Client: My target is the THUMP domain of ribosomal RNA large subunit methyltransferase K/L from Mannheimia succiniciproducens, and my binder is an antibody Fv.

Target: TQYRALLWSRLSSRILLPIVKTKIYSDLDLYSAVVRQNWLAYFDERVRFLVDFNGTNREIRHTQFGAMRVKDGIVDYFERNGKARPNVDKDYPDIRIHAYLNRDDLVLSLDL

Starting design: VH: EVTLKESGPALVKPTQTLTLTCTFSGFSPGIPINDFGWIRQPPGKALEWLANIYDNDYKSYNPSLKNRLTISKDTSKNQVVLTMTNMDPVDTATYYCARLFARTFDVWGQGTMVTVSS VL: DIQMTQSPSSLSASVGDRVTITCLASEDIDDYLAWYQQKPGKAPKLLIYAADFLFSGVPSRFSGSGSGTDYTLTISSLQPEDFATYYCQQNYNYPYTFGGGTKVEIK

This is the structural model for those sequences.
Amino acid sequence: TQYRALLWSRLSSRILLPIVKTKIYSDLDLYSAVVRQNWLAYFDERVRFLVDFNGTNREIRHTQFGAMRVKDGIVDYFERNGKARPNVDKDYPDIRIHAYLNRDDLVLSLDL
Amino acid sequence: EVTLKESGPALVKPTQTLTLTCTFSGFSPGIPINDFGWIRQPPGKALEWLANIYDNDYKSYNPSLKNRLTISKDTSKNQVVLTMTNMDPVDTATYYCARLFARTFDVWGQGTMVTVSS
Amino acid sequence: DIQMTQSPSSLSASVGDRVTITCLASEDIDDYLAWYQQKPGKAPKLLIYAADFLFSGVPSRFSGSGSGTDYTLTISSLQPEDFATYYCQQNYNYPYTFGGGTKVEIK
């Protein structure tokens, strides 16, 4: 699993489709930035996804918390559009969501 | 700083339609109030989720009450409205509106008690 | 629908006691669980979301734990203001459902 994840990471770093560049100053800002994106333009609820969250700031102090908030925003987007929630798959995701937080600057990308 | 306040009748007769209004305030720039829900609580009993309305006007309803509920939002008046038809004494409860954030209700109104009796 | 079973339905405790309340979901809810506190005549207040994340402004004596179907709210040292009824809520799948509540009373 670690070997597959490491190999996949190297391949996926070549294909990043930026979705969001914004400033976040709070937990609410992070969630709001994610839930407002039109995720159905990129994938539907049958897709398995994984969130990689890198970086921290004063409000988002742990990458695991950041990853959870991005996941929550995506799932809530699908719910508010009348769809079933897409599943997370840590081993074999169809789509990887890459989030990078540097101070207040968030970059959210699809890594295909 | 976000506040919610329910208003509506305290007494409703069986078969009548209940209309409840939730007025919200306390906006901060860059922190929108987007999503809301209604929850009720019969005296001495558990909370029951009724309906959600989202920033894109999508609505979700408790399936057990779906044919009786309508939720709407008028952002120009800062209001969320719940309508419940064909009221029955078993619908006697305190009705709450609440802000929905990340699948949880983080700000609640004080609630309004509605009694359904002849 | 996912059913939430809370236990106990009530308990008596003294200030300073460690209090534990459990919530069982009828199926795996993948940590999509919130805890609320409700005092008599008042609206519920959010304490814990996502099973173990403390909501802003909530005292650190409150904590959440668990996974899968079994979840726990713990108050490490009960204070006078903590005498209230506590509810769990699953927000994994539609419709959202609440537990029956646990009333914490002064001994």

How does the antibody sit?

Consultant: It covers a mostly helical surface. All structures and outcomes here come from computation and interface scoring, not from experiments. H: and L: mark the antibody's heavy and light chains, each numbered sequentially; target residues have no prefix.

H:Asp35, H:Tyr54, H:Asp55, H:Asn56 and H:Tyr58 surround Arg80. In CDR-H3, H:Phe101 and H:Ala102 rest against Tyr31, while H:Arg103 forms salt bridges with Asp76 and Glu79. L:Tyr49, L:Ala50 and L:Phe53 cover the patch around Phe65 and Met68. This design is our initial reference.

Client: What happens with serine in place of H:Ile31 and glutamate in place of H:Asp55?

Consultant: The variant is predicted to bind better and becomes the reference. The serine gives up isoleucine's packing against Leu28 and only grazes Arg36, while the longer acid switches its salt bridge from Arg80 to Arg36. That new pairing may explain the gain, but neither substitution appears alone.

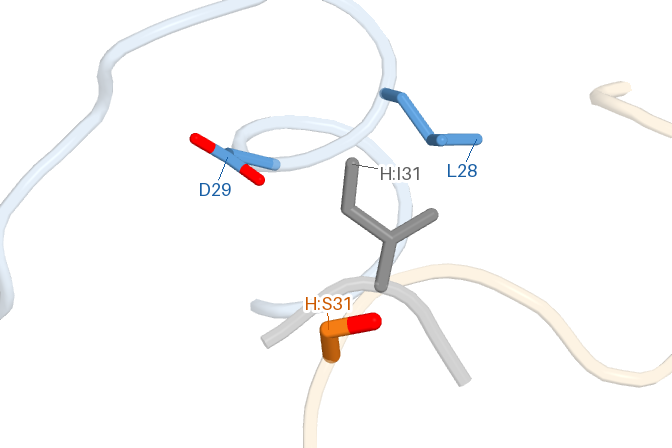
Serine in place of H:Ile31 near Leu28 and Asp29, with the old side chain gray, the new one orange and target residues blue. These views use one predicted model apiece and draw its polar contacts as dashes; some don't hold up in repeat predictions, and the text doesn't count them.

Client: And methionine in place of L:Tyr49?

Consultant: That is predicted to impair binding. This framework tyrosine lies against Phe65, Met68 and Arg69. Methionine merely brushes Phe65 and Arg69, and L:Phe53 loses Met68 too, suggesting that the broad ring supports the whole patch.

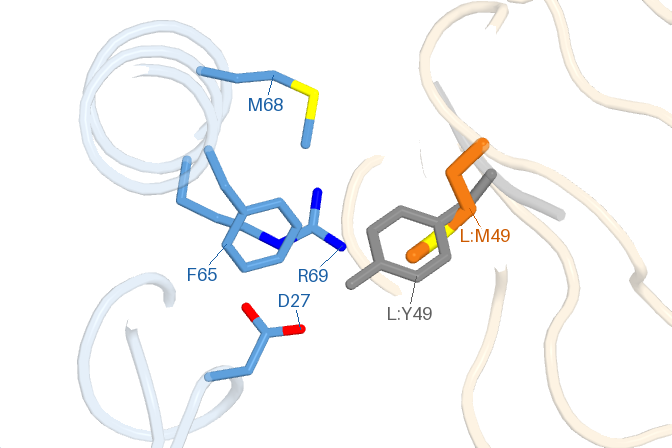
Methionine in place of L:Tyr49, with Phe65, Met68 and Arg69.

Client: What about aspartate in place of H:Tyr58 with leucine in place of H:Ala102?

Consultant: It is far inferior by the score. In the reference, the tyrosine lies over Arg80 and Gly82, and the alanine meets Tyr31. The variant cannot be placed reliably on the target, so its contacts are unknown.

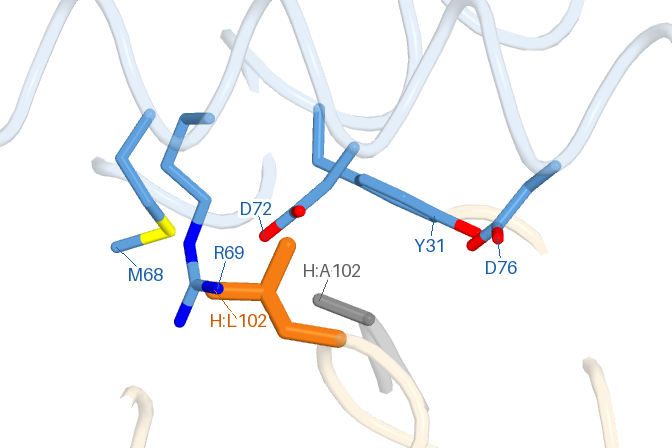
Leucine in place of H:Ala102, overlaid on the reference pose near Tyr31, Arg69 and Asp72.

Client: Methionine in place of L:Ala50, together with valine in place of L:Phe53?

Consultant: This pair is predicted to bind much worse. Both original CDR-L2 residues touch Met68, and the phenylalanine also meets Phe65. No dependable arrangement emerges for the variant, so crowding by methionine and loss of aromatic surface are only possible explanations.

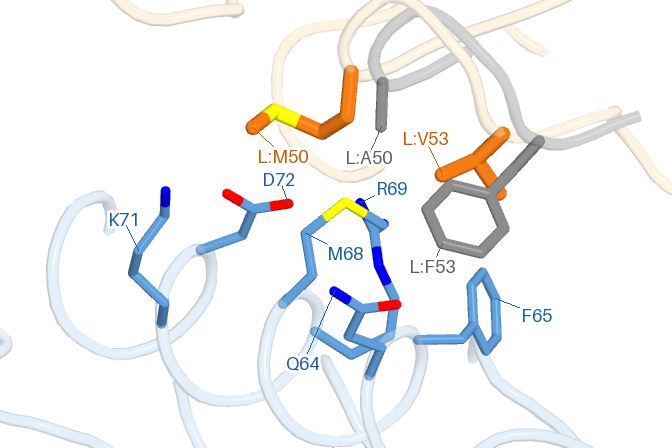
Methionine in place of L:Ala50 and valine in place of L:Phe53, with Phe65 and Met68.

Client: How about tryptophan in place of H:Tyr58 with leucine in place of H:Ala102?

Consultant: The combination is predicted to be very harmful. Its position is too uncertain to tell what becomes of the contacts with Arg80, Gly82 and Tyr31. Both leucine variants fare badly, hinting at little room beside Tyr31, but both also remove H:Tyr58.

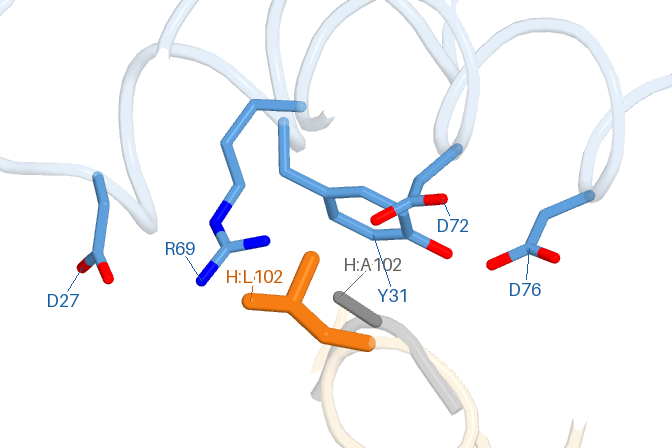
Leucine in place of H:Ala102, with Tyr31, Arg69 and Asp76.

Client: What does tyrosine in place of L:Phe53 do?

Consultant: It is predicted to improve binding and joins the reference. The ring still covers Phe65 and Met68, and elsewhere L:Tyr32 gains a hydrogen bond to Lys71. The added hydroxyl has no evident partner, so the benefit may be indirect.

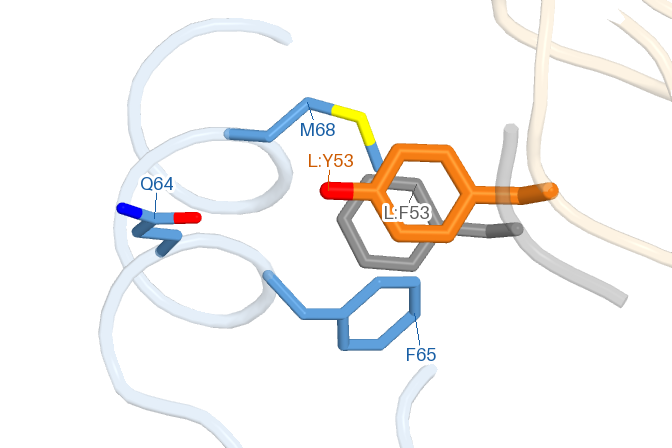
Tyrosine in place of L:Phe53, with Gln64, Phe65 and Met68.

Client: And isoleucine in place of H:Asp106 with histidine in place of L:Phe55?

Consultant: This variant is superior by the score, so both substitutions carry forward. Neither position holds a stable target contact before or after, and H:Ile33 loses its packing against Ser32. The contacts do not explain the gain.

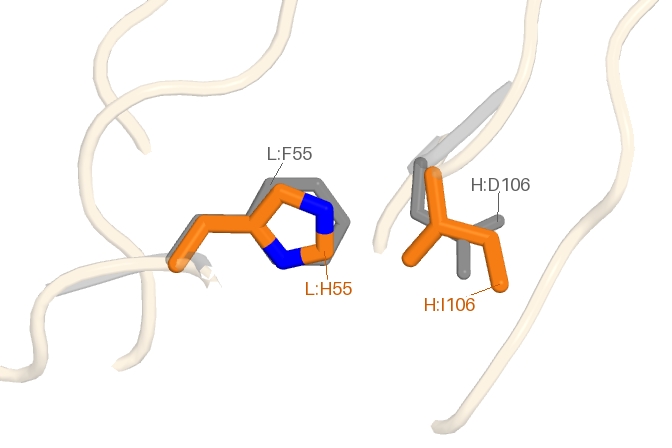
Isoleucine in place of H:Asp106 and histidine in place of L:Phe55, with no target residue near enough to show.

Client: Suppose we have leucine in place of H:Tyr54?

Consultant: Binding is predicted to be much worse. Leucine still meets Arg80, but H:Ile33 loses its packing against Leu28, H:Arg103 its packing against Asp76, and L:Tyr32 its hydrogen bond to Lys71. New contacts, including a salt bridge from L:Asp30 to Lys71, do not compensate. A flat ring may suit arginine's planar end better and steady the surrounding loops.

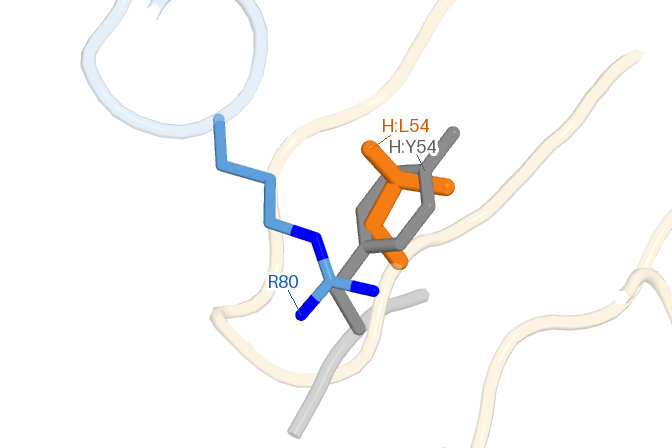
Leucine in place of H:Tyr54, beside Arg80.

Client: What about aspartate in place of H:Thr104?

Consultant: That substitution is predicted to be helpful and enters the reference. Neither residue steadily touches the target, but the backbone of nearby H:Ala102 gains a hydrogen bond to Arg80. Aspartate may favor a loop shape that allows this bond.

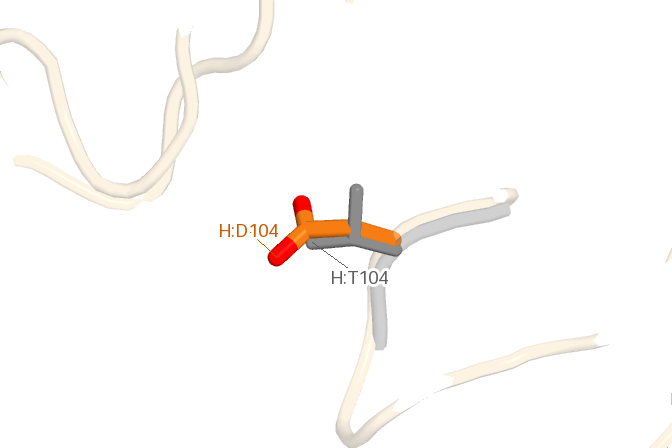
Aspartate in place of H:Thr104, with no target residue close enough to draw.

Client: And tryptophan in place of L:Tyr53?

Consultant: It is predicted to be harmless, scoring about the same, so the reference keeps tyrosine. Tryptophan retains Phe65 and Met68 and also reaches His62. The site apparently accepts a larger aromatic ring without rewarding it.

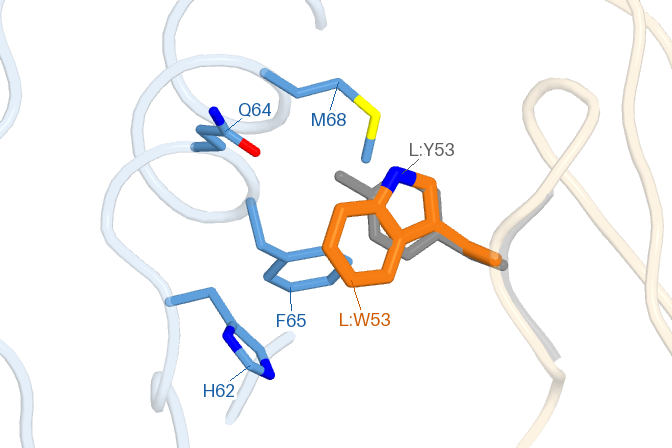
Tryptophan in place of L:Tyr53, with His62, Phe65 and Met68.

Client: How does leucine in place of H:Asn56 fare with arginine in place of H:Tyr58?

Consultant: The variant is inferior by the score. Leucine cannot make asparagine's hydrogen bond to the Arg80 backbone. Arginine bonds to that backbone and to Asn81, but lacks tyrosine's contact with Gly82. The new bonds seemingly fail to repay the combined losses.

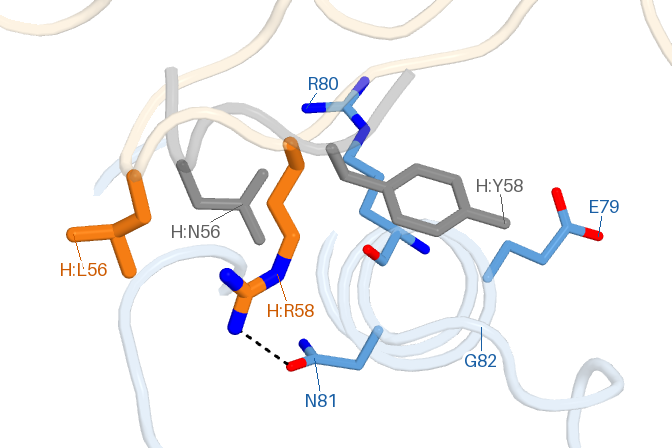
Leucine in place of H:Asn56 and arginine in place of H:Tyr58, with Arg80, Asn81 and Gly82.

Client: Glycine in place of H:Ile33, plus lysine in place of H:Arg103?

Consultant: Together they are predicted to impair binding severely. In the current reference, isoleucine nestles against Leu28, Tyr31 and Ser32; glycine only skims Arg36. Lysine keeps the Asp76 salt bridge but misses Glu79, perhaps because it lacks arginine's broad charged group. H:Phe101 also loses Tyr31 and Arg69, although the light chain gains contacts with Lys71 and Asp72. Either substitution could be responsible.

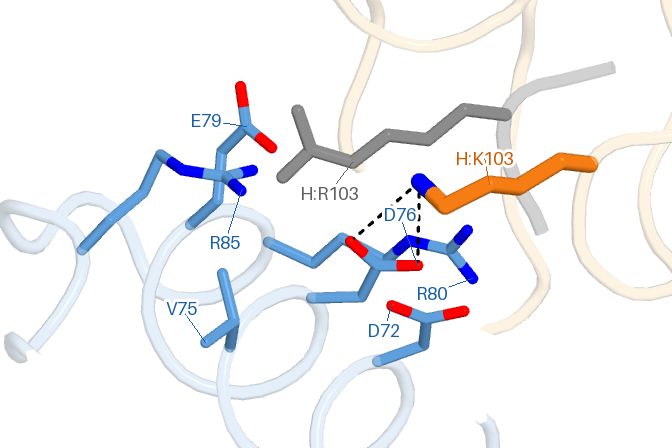
Lysine in place of H:Arg103, with Asp76, Glu79 and Arg85.

Client: What follows from serine in place of H:Tyr58 and glycine in place of L:Asn93?

Consultant: This variant is predicted to bind worse. Serine trades the ring's packing over Arg80 and Gly82 for a hydrogen bond to the Arg80 backbone, while glycine drops CDR-L3's asparagine bond to Arg85. H:Ile33 picks up Val35, apparently too little to offset these losses.

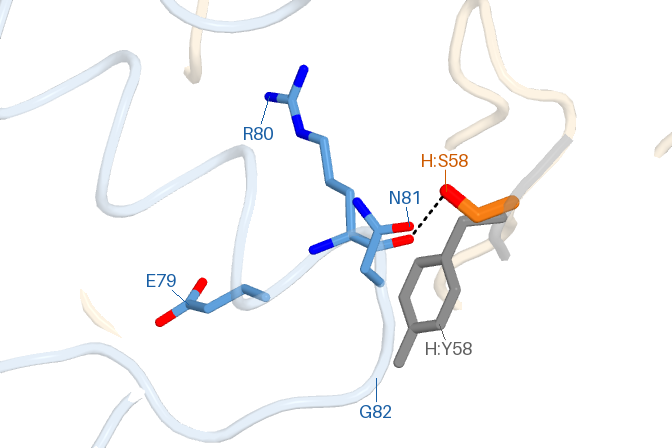
Serine in place of H:Tyr58, with Arg80, Asn81 and Gly82.

Client: And lysine in place of H:Tyr58 with isoleucine in place of H:Arg99?

Consultant: By the score, that is far inferior. Lysine makes only glancing contact with Arg80 and Asn81, and H:Asn56 loses its bond to the Arg80 backbone. Isoleucine gives up arginine's faint contact with Leu28. Lost ring packing may matter, though H:Arg99 could also support the shape of CDR-H3.

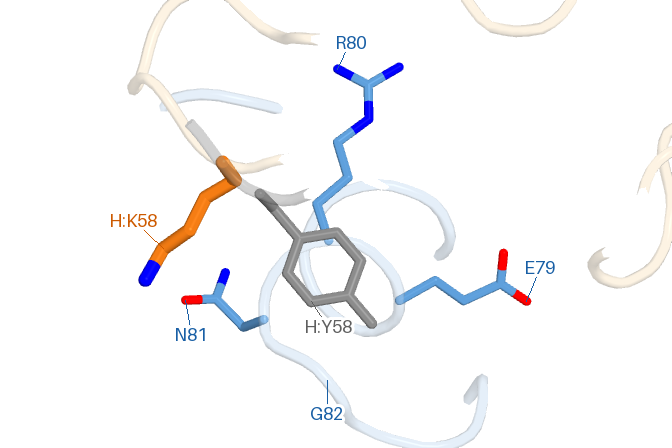
Lysine in place of H:Tyr58, with Glu79, Arg80 and Asn81.

Client: What about glycine in place of H:Tyr58 and asparagine in place of L:Tyr32?

Consultant: The pair is predicted to be very harmful. Glycine hardly reaches Arg80, and asparagine grazes Lys71 and Asp72 without tyrosine's hydrogen bond. H:Asn56 loses its Arg80 bond, H:Phe101 leaves Arg69, and H:Arg103 swaps Glu79 for Asp72. Along with new light-chain contacts at Asp27 and Glu79, this suggests that removing both rings shifts the interface.

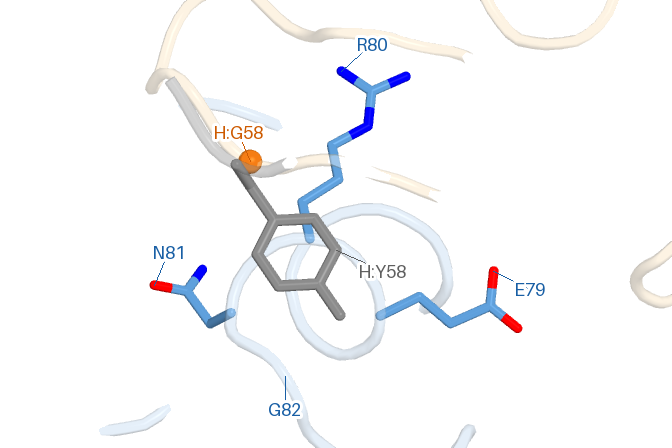
Glycine in place of H:Tyr58, with Glu79, Arg80 and Gly82.

Client: How about tryptophan in place of H:Tyr54 with aspartate in place of H:Glu55?

Consultant: That is predicted to impair binding. The packing against Arg80 and the salt bridge to Arg36 both persist, and new contacts form with Arg80 and Arg85, but H:Ala102 loses its backbone bond to Arg80. The bulkier ring or the shorter acid may disturb the local fit.

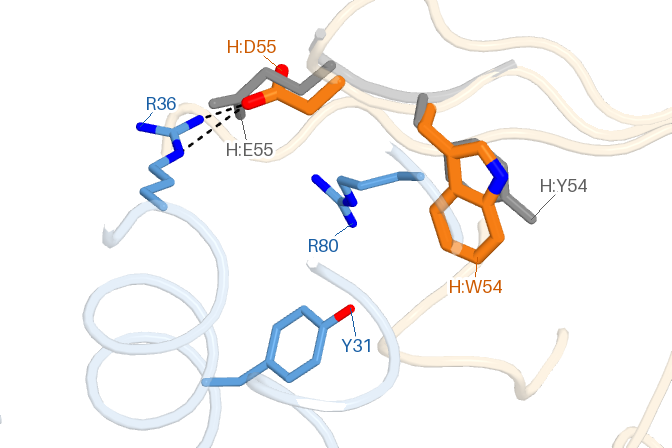
Tryptophan in place of H:Tyr54 and aspartate in place of H:Glu55, with Tyr31, Arg36 and Arg80.

Client: Which design is best overall?

Consultant: The reference carrying H:Ser31, H:Glu55, H:Asp104, H:Ile106, L:Tyr53 and L:His55. It is predicted to bind far better than the starting design, and its interface is modelled with confidence.

Final design: VH: EVTLKESGPALVKPTQTLTLTCTFSGFSPGSPINDFGWIRQPPGKALEWLANIYENDYKSYNPSLKNRLTISKDTSKNQVVLTMTNMDPVDTATYYCARLFARDFIVWGQGTMVTVSS VL: DIQMTQSPSSLSASVGDRVTITCLASEDIDDYLAWYQQKPGKAPKLLIYAADYLHSGVPSRFSGSGSGTDYTLTISSLQPEDFATYYCQQNYNYPYTFGGGTKVEIK

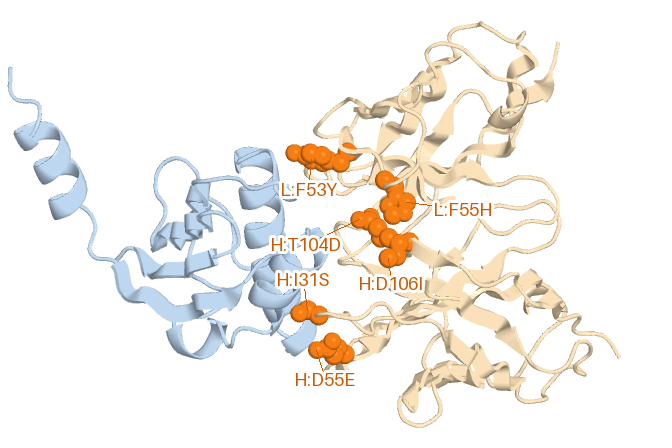
The whole final complex, with the target pale blue, the binder pale orange and side chains that differ from the start as orange spheres.

Client: So what does this target want from a binder?

Consultant: The predictions favor enclosing Arg80 with tyrosines at H:54 and H:58, an acid at H:35, and hydrogen bonds from H:Asn56 and the H:Ala102 backbone. Around Leu28 and Tyr31 they favor hydrophobic H:Ile33 and H:Phe101, probably with a small residue at H:102. Phe65 and Met68 suit aromatic cover: tyrosine at L:49 and tyrosine or tryptophan at L:53, beside small L:Ala50.

Polar partners complete the modelled site, with H:Glu55 facing Arg36, H:Arg103 spanning Asp76 and Glu79, L:Tyr32 bonding to Lys71 and L:Asn93 to Arg85. Residues without direct contact, such as H:Asp104, can help as well.

The clearest thing to avoid is trading the ring at H:54 or L:49 for a nonaromatic side chain. Every variant lacking H:Tyr58 also scores worse, though always with a second substitution. Overall, the predictions favor preserving the aromatic packing and its neighboring hydrogen bonds over gaining new contacts at their expense.